# Substitutions in a nanobody against exodeoxyribonuclease 7 small subunit

Target, the exodeoxyribonuclease 7 small subunit from Cyanophyceae: MTKNDVKKNLEDLSFEEQLQRLEEIVEILDDGEAPLDEMLALYEEGMKRSHHCREYLEKAEQKVTLIQNNI

Starting nanobody, numbered sequentially along the chain: EVQLVESGGGLVQPGGSLRLSCAASGRHAGPALMAWFRQAPGQEREFVAGINILFGSTLYADSVRGRFTNSRDNSKNTLYLQMNSLRAEDTAVYYCAATLVAYDVNSFRPSYFYYWGQGTLVTVSS

Predicted structure:
């Protein structure tokens, strides 16, 4: 299979989009009706979304702290 | 849990056009990836076209690029495949496929998809 398509990366989603996707994943996992292999893949995706959201918030906290401390 | 129903297959002459539809239903807001695969007799399923719902991006197999167009109606949870300039080698059963998992991928492999429709036959013959 030959591919010419531009690479797309979930890391390129905005914080709001990442959070919304995480919430969707949690809803699906809570429902529990997907096949086991799909549920495991969704759990793995959710961990990635959670990690990116956490990193974003940590960077935002660092910026706020820097502003407050900047003389 | 996701149910897929394809429609729009039929008999068409070479150079003709068809539009396939795939209606998705289920308890969730919809799949993260949807794709069309096709299978001719005696062959394995072949990727045709796919869409990543989160990015709104589409991928096409080289054999159909420029002739087929994938599109989606967000309000109806329906995937469309507009097939133009049809050729005899496009004859196959066309399957709609979906998954709830958002893969970061440059290709759409059958193993990524957990939900499959029953298929709709497309025959291109003079």
């Amino acid at each position: 299979m030959t591919k010419n398509d531009v690479k797309k990366n979930l890391e390129d989603l905005s914080f709001e989009e990442q959070l919304q996707r995480l919430e969707e994943i949690v809803e699906i996992l809570d429902d529990g009706e997907a096949p086991l292999d799909e549920m495991l893949a969704l759990y793995e995706e959710g961990m990635k979304r959670s990690h990116h959201c956490r990193e974003y918030l940590e960077k935002a906290e660092q910026k706020v702290t820097l502003i407050q401390n900047n003389i | 849990e996701v149910q897929l129903v394809e429609s729009g297959g039929g008999l068409v002459q070479p150079g003709g056009s068809l539009r396939l539809s795939c209606a998705a239903s289920g308890r969730h807001a919809g799949p993260a990836l949807m794709a069309w695969f096709r299978q001719a007799p005696g062959q394995e399923r072949e990727f045709v076209a796919g869409i990543n719902i989160l990015f709104g991006s589409t991928l096409y197999a080289d054999s159909v690029r420029g002739r087929f167009t994938n599109s989606r109606d967000n309000s109806k949870n329906t995937l469309y495949l507009q097939m133009n300039s049809l050729r005899a080698e496009d004859t196959a059963v066309y399957y709609c496929a979906a998954t709830l998992v958002a893969y970061d991928v440059n290709s759409f492999r059958p193993s990524y998809f957990y939900y499959w429709g029953q298929g709709t036959l497309v025959t291109v013959s003079s």

Every structure and effect described here comes from computation, and none has been confirmed by experiment.

## p.Ser107Arg

The first candidate, p.Ser107Arg in CDR3, scores level with the starting design. Binder Ser107 only grazes target Met1, and arginine finds no stable partner despite its greater reach. The position appears to contribute little, and the starting sequence remains the working design.

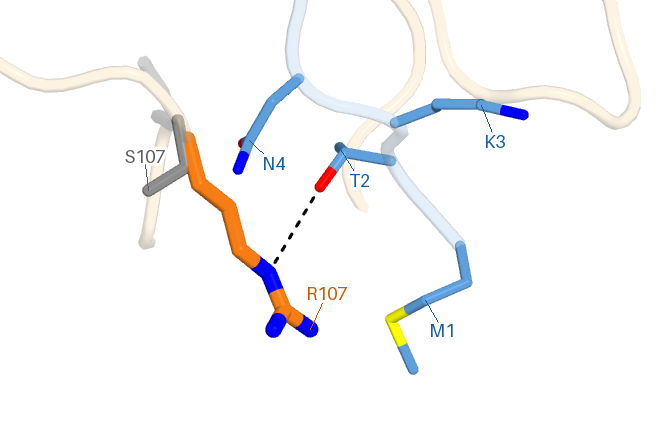
The p.Ser107Arg site near target Met1, Thr2, Lys3 and Asn4, with the old side chain in gray, the new one in orange and target residues in blue. The close-ups each come from a single predicted structure, whose polar contacts are dashed; the text follows the consensus of the predictions, so the two can differ.

## p.Leu54Val

With p.Leu54Val in CDR2, the modelled interface improves. Both side chains rest against target Arg21, so the differences lie elsewhere. Binder Ser57 and Tyr60 now meet target Lys7 and Asn4, and binder Thr58 forms a backbone-to-backbone hydrogen bond with target Val6, while binder Ala102 loses touch with target Leu10. The shorter side chain may let CDR2 settle against the target's N-terminal loop. This candidate becomes the working design.

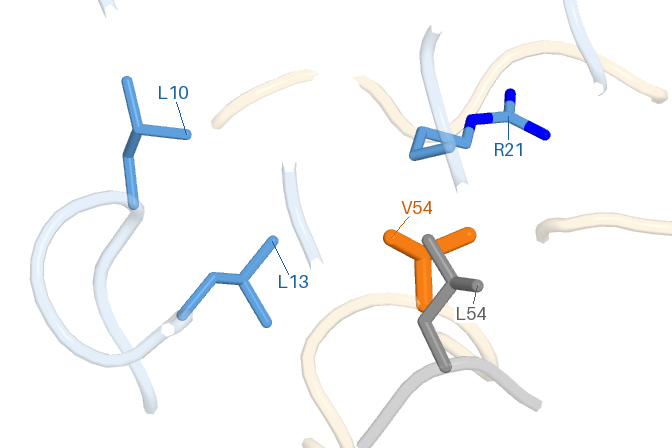
The p.Leu54Val site with target Leu10, Leu13 and Arg21.

## p.Phe55Thr

The neighboring CDR2 substitution p.Phe55Thr is predicted to be helpful. Phenylalanine lies against target Leu10 and Leu13, whereas threonine keeps Leu10, contacts Lys8 and hydrogen-bonds to the Lys8 backbone. Binder Ser57 also bonds to that backbone, and binder Val54 and Ala102 reach Leu10, although some packing on target Lys7 and Lys8 is lost. A small hydroxyl-bearing residue seems to suit this exposed backbone better than an aromatic ring. Thr55 is carried forward.

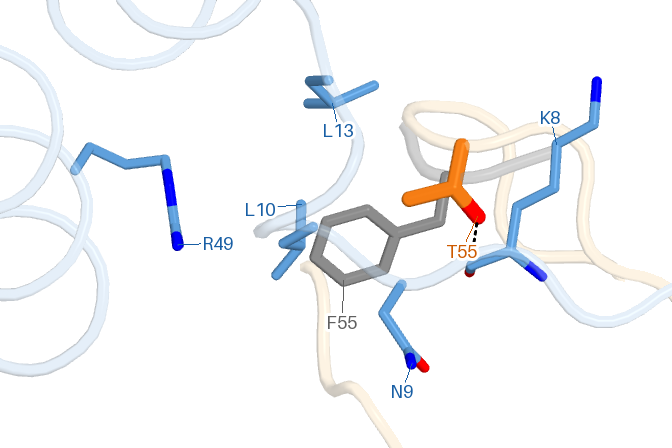
The p.Phe55Thr site with target Lys8, Asn9, Leu10 and Leu13.

## p.Ile53Arg and p.Tyr115His

Combining p.Ile53Arg in CDR2 with p.Tyr115His in CDR3 gives a candidate that scores above the working design. Ile53 has no lasting contact, but arginine forms a salt bridge with target Glu24, despite lying near the like-charged target Arg21. Histidine preserves the tyrosine's packing and hydrogen bond with target Glu38 and also touches Pro35.

Elsewhere, binder His28 gains target Ile28 and Asp31, while binder Ala29 leaves Ile28 and binder Leu100 leaves target Leu42. The salt bridge is a plausible contributor, but neither substitution is tested alone, so the credit cannot be divided. Both enter the working design.

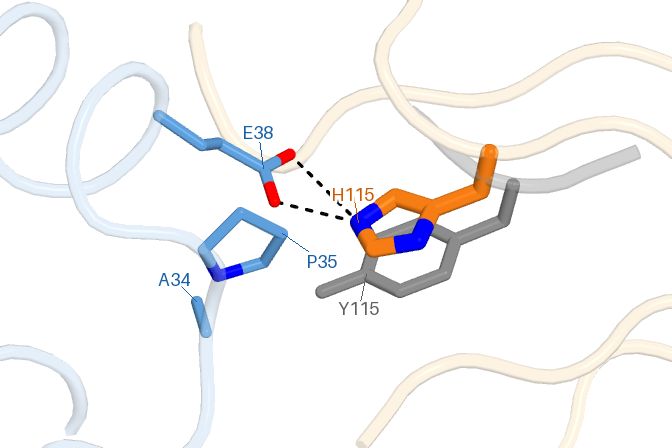
The p.Tyr115His site with target Ala34, Pro35 and Glu38.

## p.Val101Phe

The modelled interface deteriorates with p.Val101Phe in CDR3. Valine sits against Ala41 and Leu42 on a target helix. Phenylalanine keeps both and adds Glu38, while the contact with target Pro35 passes from binder His115 to Tyr114. The ring may be too bulky for this spot, showing that an added contact need not mean a better fit. Val101 stays.

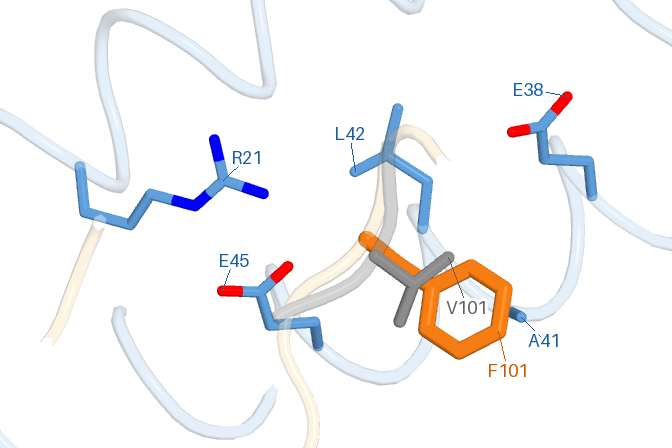
The p.Val101Phe site with target Glu38, Ala41, Leu42 and Glu45.

## p.Val54His and p.Val105Ala

Together, p.Val54His in CDR2 and p.Val105Ala in CDR3 are predicted to be harmful. Histidine retains the packing on target Arg21 and adds hydrogen bonds to Arg21 and Glu24. At binder position 105, valine and alanine alike only brush target Lys7. These contacts do not explain the decline, and either substitution could be responsible. Neither is kept.

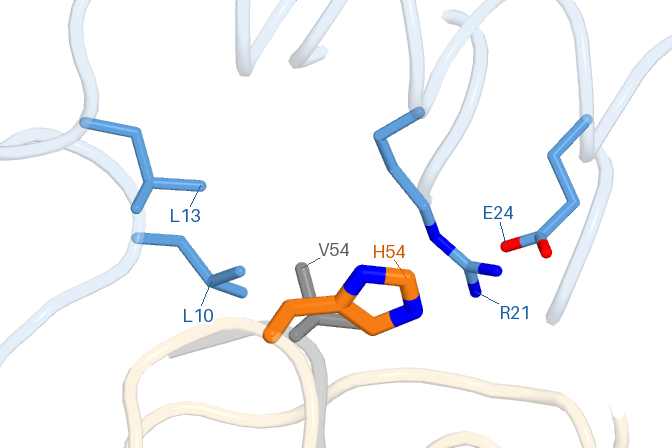
The p.Val54His site with target Leu10, Leu13, Arg21 and Glu24.

## p.Asp104His

The CDR3 candidate p.Asp104His scores below the working design. Aspartate lies against target Asn9 and Leu10 and hydrogen-bonds to the Leu10 backbone. Histidine touches and bonds to Asn9 but gives up Leu10, and binder Thr55 loses its own contact with Asn9. A short carboxylate is a good acceptor for a backbone amide, and the new bond apparently cannot replace that interaction. Asp104 is retained.

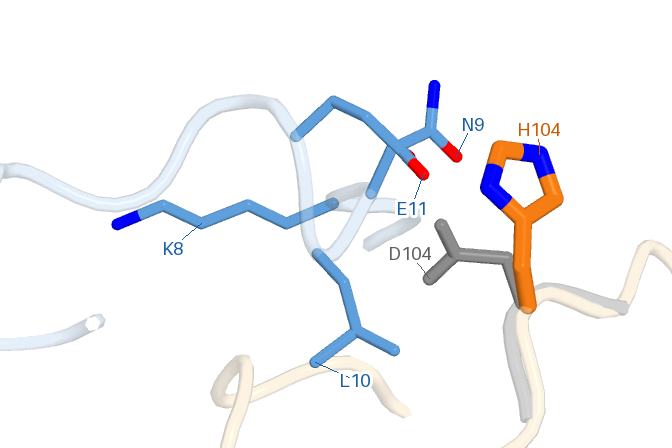
The p.Asp104His site with target Lys8, Asn9, Leu10 and Glu11.

## p.Asp104Phe

Under p.Asp104Phe, at the same position, the modelled interface also deteriorates. Phenylalanine has no side-chain hydrogen-bonding group and holds no consistent contact with the target. Binder Thr55 again loses target Asn9, and binder Leu59 again picks up target Lys7. Both replacements forfeit the bond to the target's Leu10 backbone, which suggests that this bond matters. The working design is unchanged.

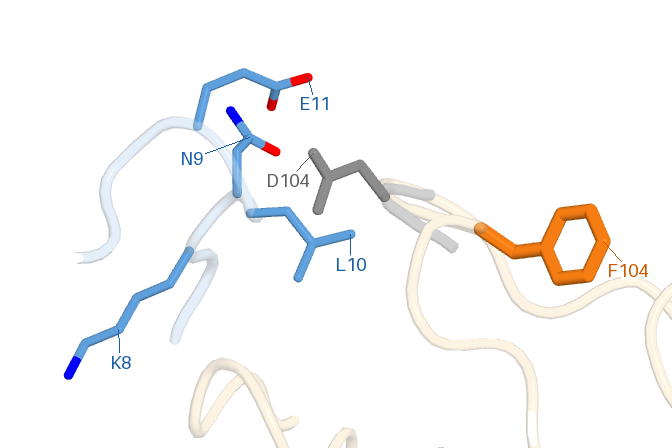
The p.Asp104Phe site with target Lys8, Asn9, Leu10 and Glu11.

## p.Val54Leu

Restoring the original CDR2 residue through p.Val54Leu is predicted to be harmless, with no clear gain. Leucine contacts target Arg21, as valine does, and reaches Leu10 too. Valine's earlier advantage therefore does not reappear, perhaps because the flanking binder residues 53 and 55 have since changed. A substitution's effect can depend on its surroundings. The working design keeps Val54.

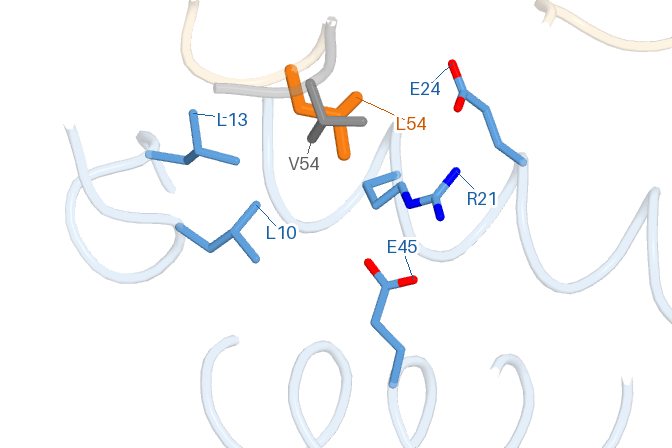
The p.Val54Leu site with target Leu10, Leu13, Arg21 and Glu24.

## p.Leu100Lys

With p.Leu100Lys in CDR3, the modelled interface deteriorates sharply. Leucine nestles against target Ile28 and Glu38, while its backbone hydrogen-bonds to Arg21 and Glu38. The lysine candidate yields no reliable binding arrangement, so its contacts cannot be read. A likely cause is the cost of placing a charge against a largely hydrophobic patch, even with a glutamate nearby. Leu100 remains.

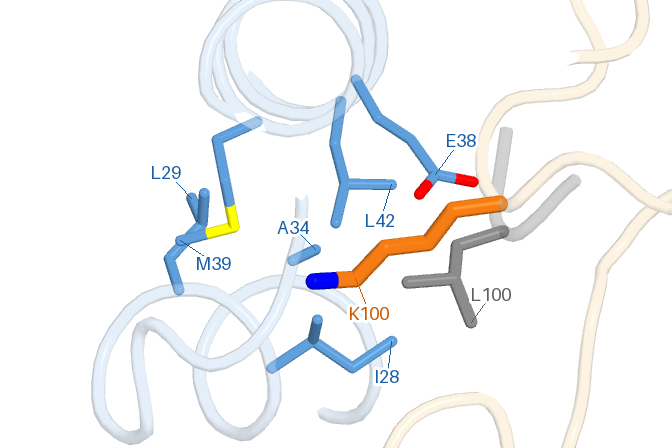
The p.Leu100Lys variant laid onto the earlier pose, with target Ile28, Leu29, Glu38, Met39 and Leu42.

## p.Tyr114Trp

The candidate carrying p.Tyr114Trp in CDR3 scores about the same as the working design. Tyrosine leans on target Asp37 and Glu38, and tryptophan keeps both while extending to Pro35. There seems to be room for either aromatic residue, but the extra surface brings no clear benefit, and Tyr114 stays.

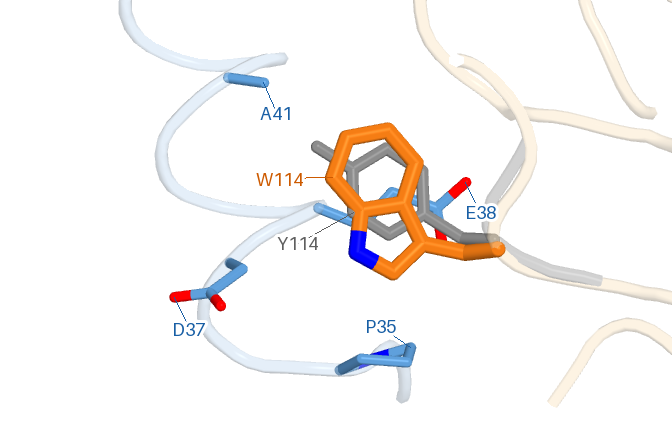
The p.Tyr114Trp site with target Pro35, Asp37, Glu38 and Ala41.

## p.Leu100His

The CDR3 substitution p.Leu100His is predicted to be harmless. Histidine maintains the backbone bonds to target Arg21 and Glu38, covers Ile28 and Glu38, and adds Leu42. Binder Asp104 gains a salt bridge with target Lys7, while binder Thr55 loses target Asn9. Unlike lysine, histidine is mostly uncharged at neutral pH and offers a flat packing face, which may explain why it is tolerated. With no advantage shown, it is not adopted.

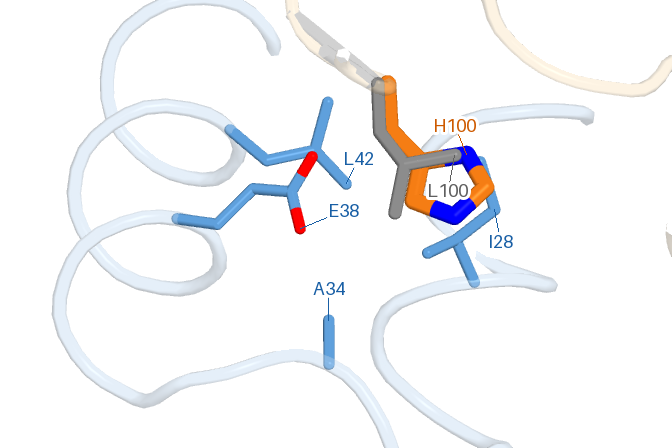
The p.Leu100His site with target Ile28, Ala34, Glu38 and Leu42.

## p.Val101Trp

Introducing p.Val101Trp in CDR3 produces a candidate that scores far below the working design. Valine's fit against target Ala41 and Leu42 gives way to a complex that cannot be modelled with confidence. The penalty grows from phenylalanine to tryptophan, as expected if space against this helix is limited. Val101 is kept.

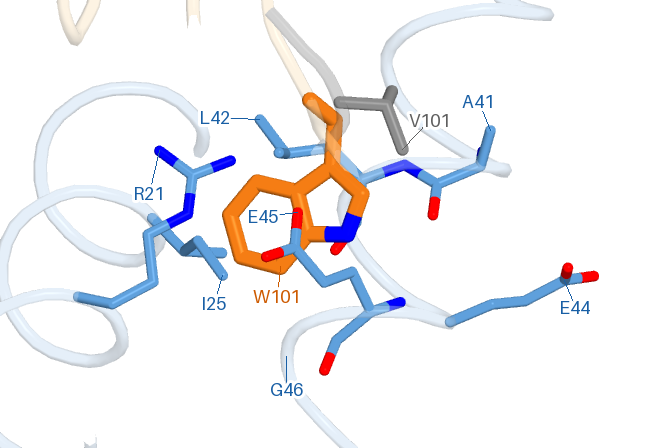
The p.Val101Trp variant laid onto the earlier pose, with target Arg21, Ile25, Ala41, Leu42 and Glu45.

## p.Tyr103Trp

The modelled interface holds steady with p.Tyr103Trp in CDR3. Tyrosine scarcely reaches target Ala41, whereas tryptophan rests on it, and binder Asp104 gains a salt bridge with target Lys7. Binder position 103 probably lies at the rim, where bulk is accommodated but earns little. The working design retains tyrosine.

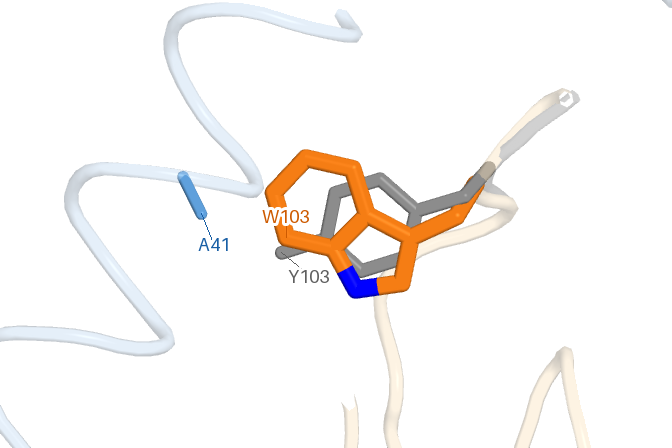
The p.Tyr103Trp site with target Ala41.

## p.Thr99Ile and p.Tyr114Trp

The CDR3 pair p.Thr99Ile and p.Tyr114Trp is predicted to be very harmful. Isoleucine lacks the hydroxyl through which threonine bonds to target Glu38, and neither new residue keeps a stable contact. The nanobody shifts on the target, with binder His28, Thr55 and Tyr60 losing their packing on target Asp31, Asn9 and Asn4, respectively.

Because p.Tyr114Trp alone is harmless in the same working design, p.Thr99Ile is the likelier cause, although the two may interfere with each other. The pair is discarded.

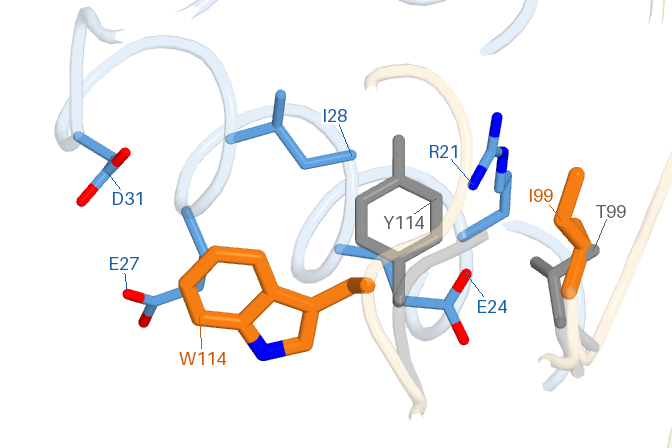
The p.Tyr114Trp and p.Thr99Ile candidate, with the old binder laid onto the new pose and target Arg21, Glu24, Glu27, Ile28 and Asp31 drawn.

## p.Thr55Glu

With p.Thr55Glu in CDR2, the candidate scores far below the working design. Threonine bonds to the target's Lys8 backbone and fits against Lys8, Asn9 and Leu10, whereas glutamate leaves the complex without a dependable pose. Nearby target lysines might seem to invite an acid, but glutamate cannot donate a side-chain hydrogen bond and may bring its charge close to Leu10. Since phenylalanine still supports a modelled complex here, charge is a likelier problem than size. Thr55 stays.

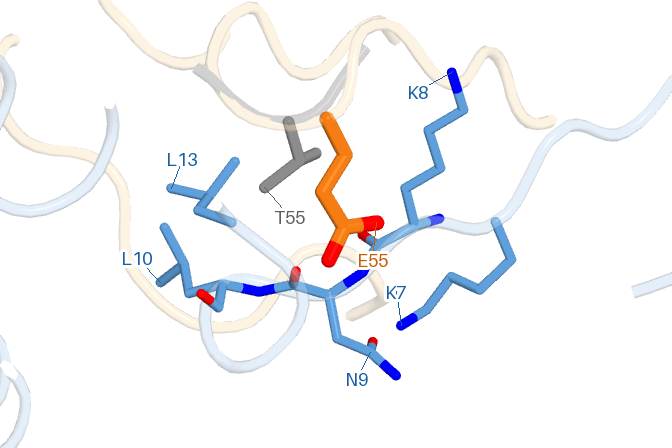
The p.Thr55Glu variant laid onto the earlier pose, with target Lys7, Lys8, Asn9, Leu10 and Leu13.

## The resulting design

The best design carries p.Ile53Arg, p.Leu54Val, p.Phe55Thr and p.Tyr115His. It scores far above the starting nanobody, and its interface is predicted with confidence.

Its sequence is: EVQLVESGGGLVQPGGSLRLSCAASGRHAGPALMAWFRQAPGQEREFVAGINRVTGSTLYADSVRGRFTNSRDNSKNTLYLQMNSLRAEDTAVYYCAATLVAYDVNSFRPSYFYHWGQGTLVTVSS

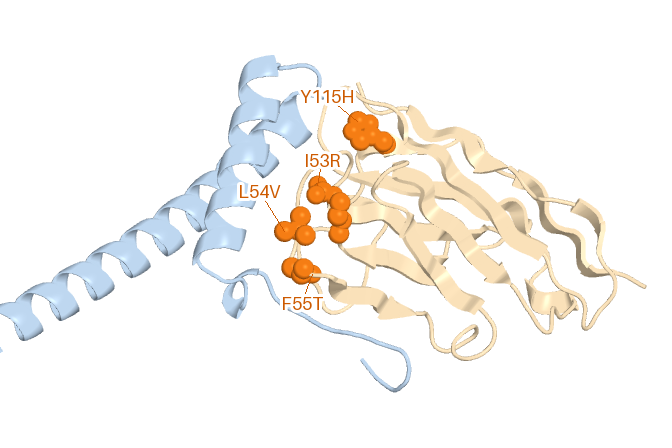
The whole final complex, with the target in pale blue, the binder in pale orange and side chains that differ from the start as orange spheres.

## What the target wants from a binder

Against the target surface formed by Ile28, Glu38, Ala41 and Leu42, the predictions favor a closely fitted CDR3. Binder position 101 suits a compact hydrophobic residue such as valine, and position 100 accepts leucine or histidine. Target Glu38 takes hydrogen bonds from binder Thr99, His115 and the backbone at 100, with an aromatic residue at 114 alongside.

Along the target's N-terminal stretch, the predictions favor small polar side chains that bond to backbone: binder Thr55 at target Lys8 and binder Asp104 at target Leu10. Valine or leucine serves at binder position 54 against target Arg21. Binder Arg53 pairs with target Glu24, though its benefit is seen only together with His115. Binder Arg27 and Arg65 add modelled salt bridges, but their importance is untested.

The choices to avoid are large rings at binder position 101, lysine at 100, glutamate at 55, histidine or phenylalanine at 104, and probably the loss of the hydroxyl at 99. Larger side chains at 103, 107 and 114 bring no predicted gain. Overall, the predictions favor close fit and well-placed hydrogen bonds over added bulk.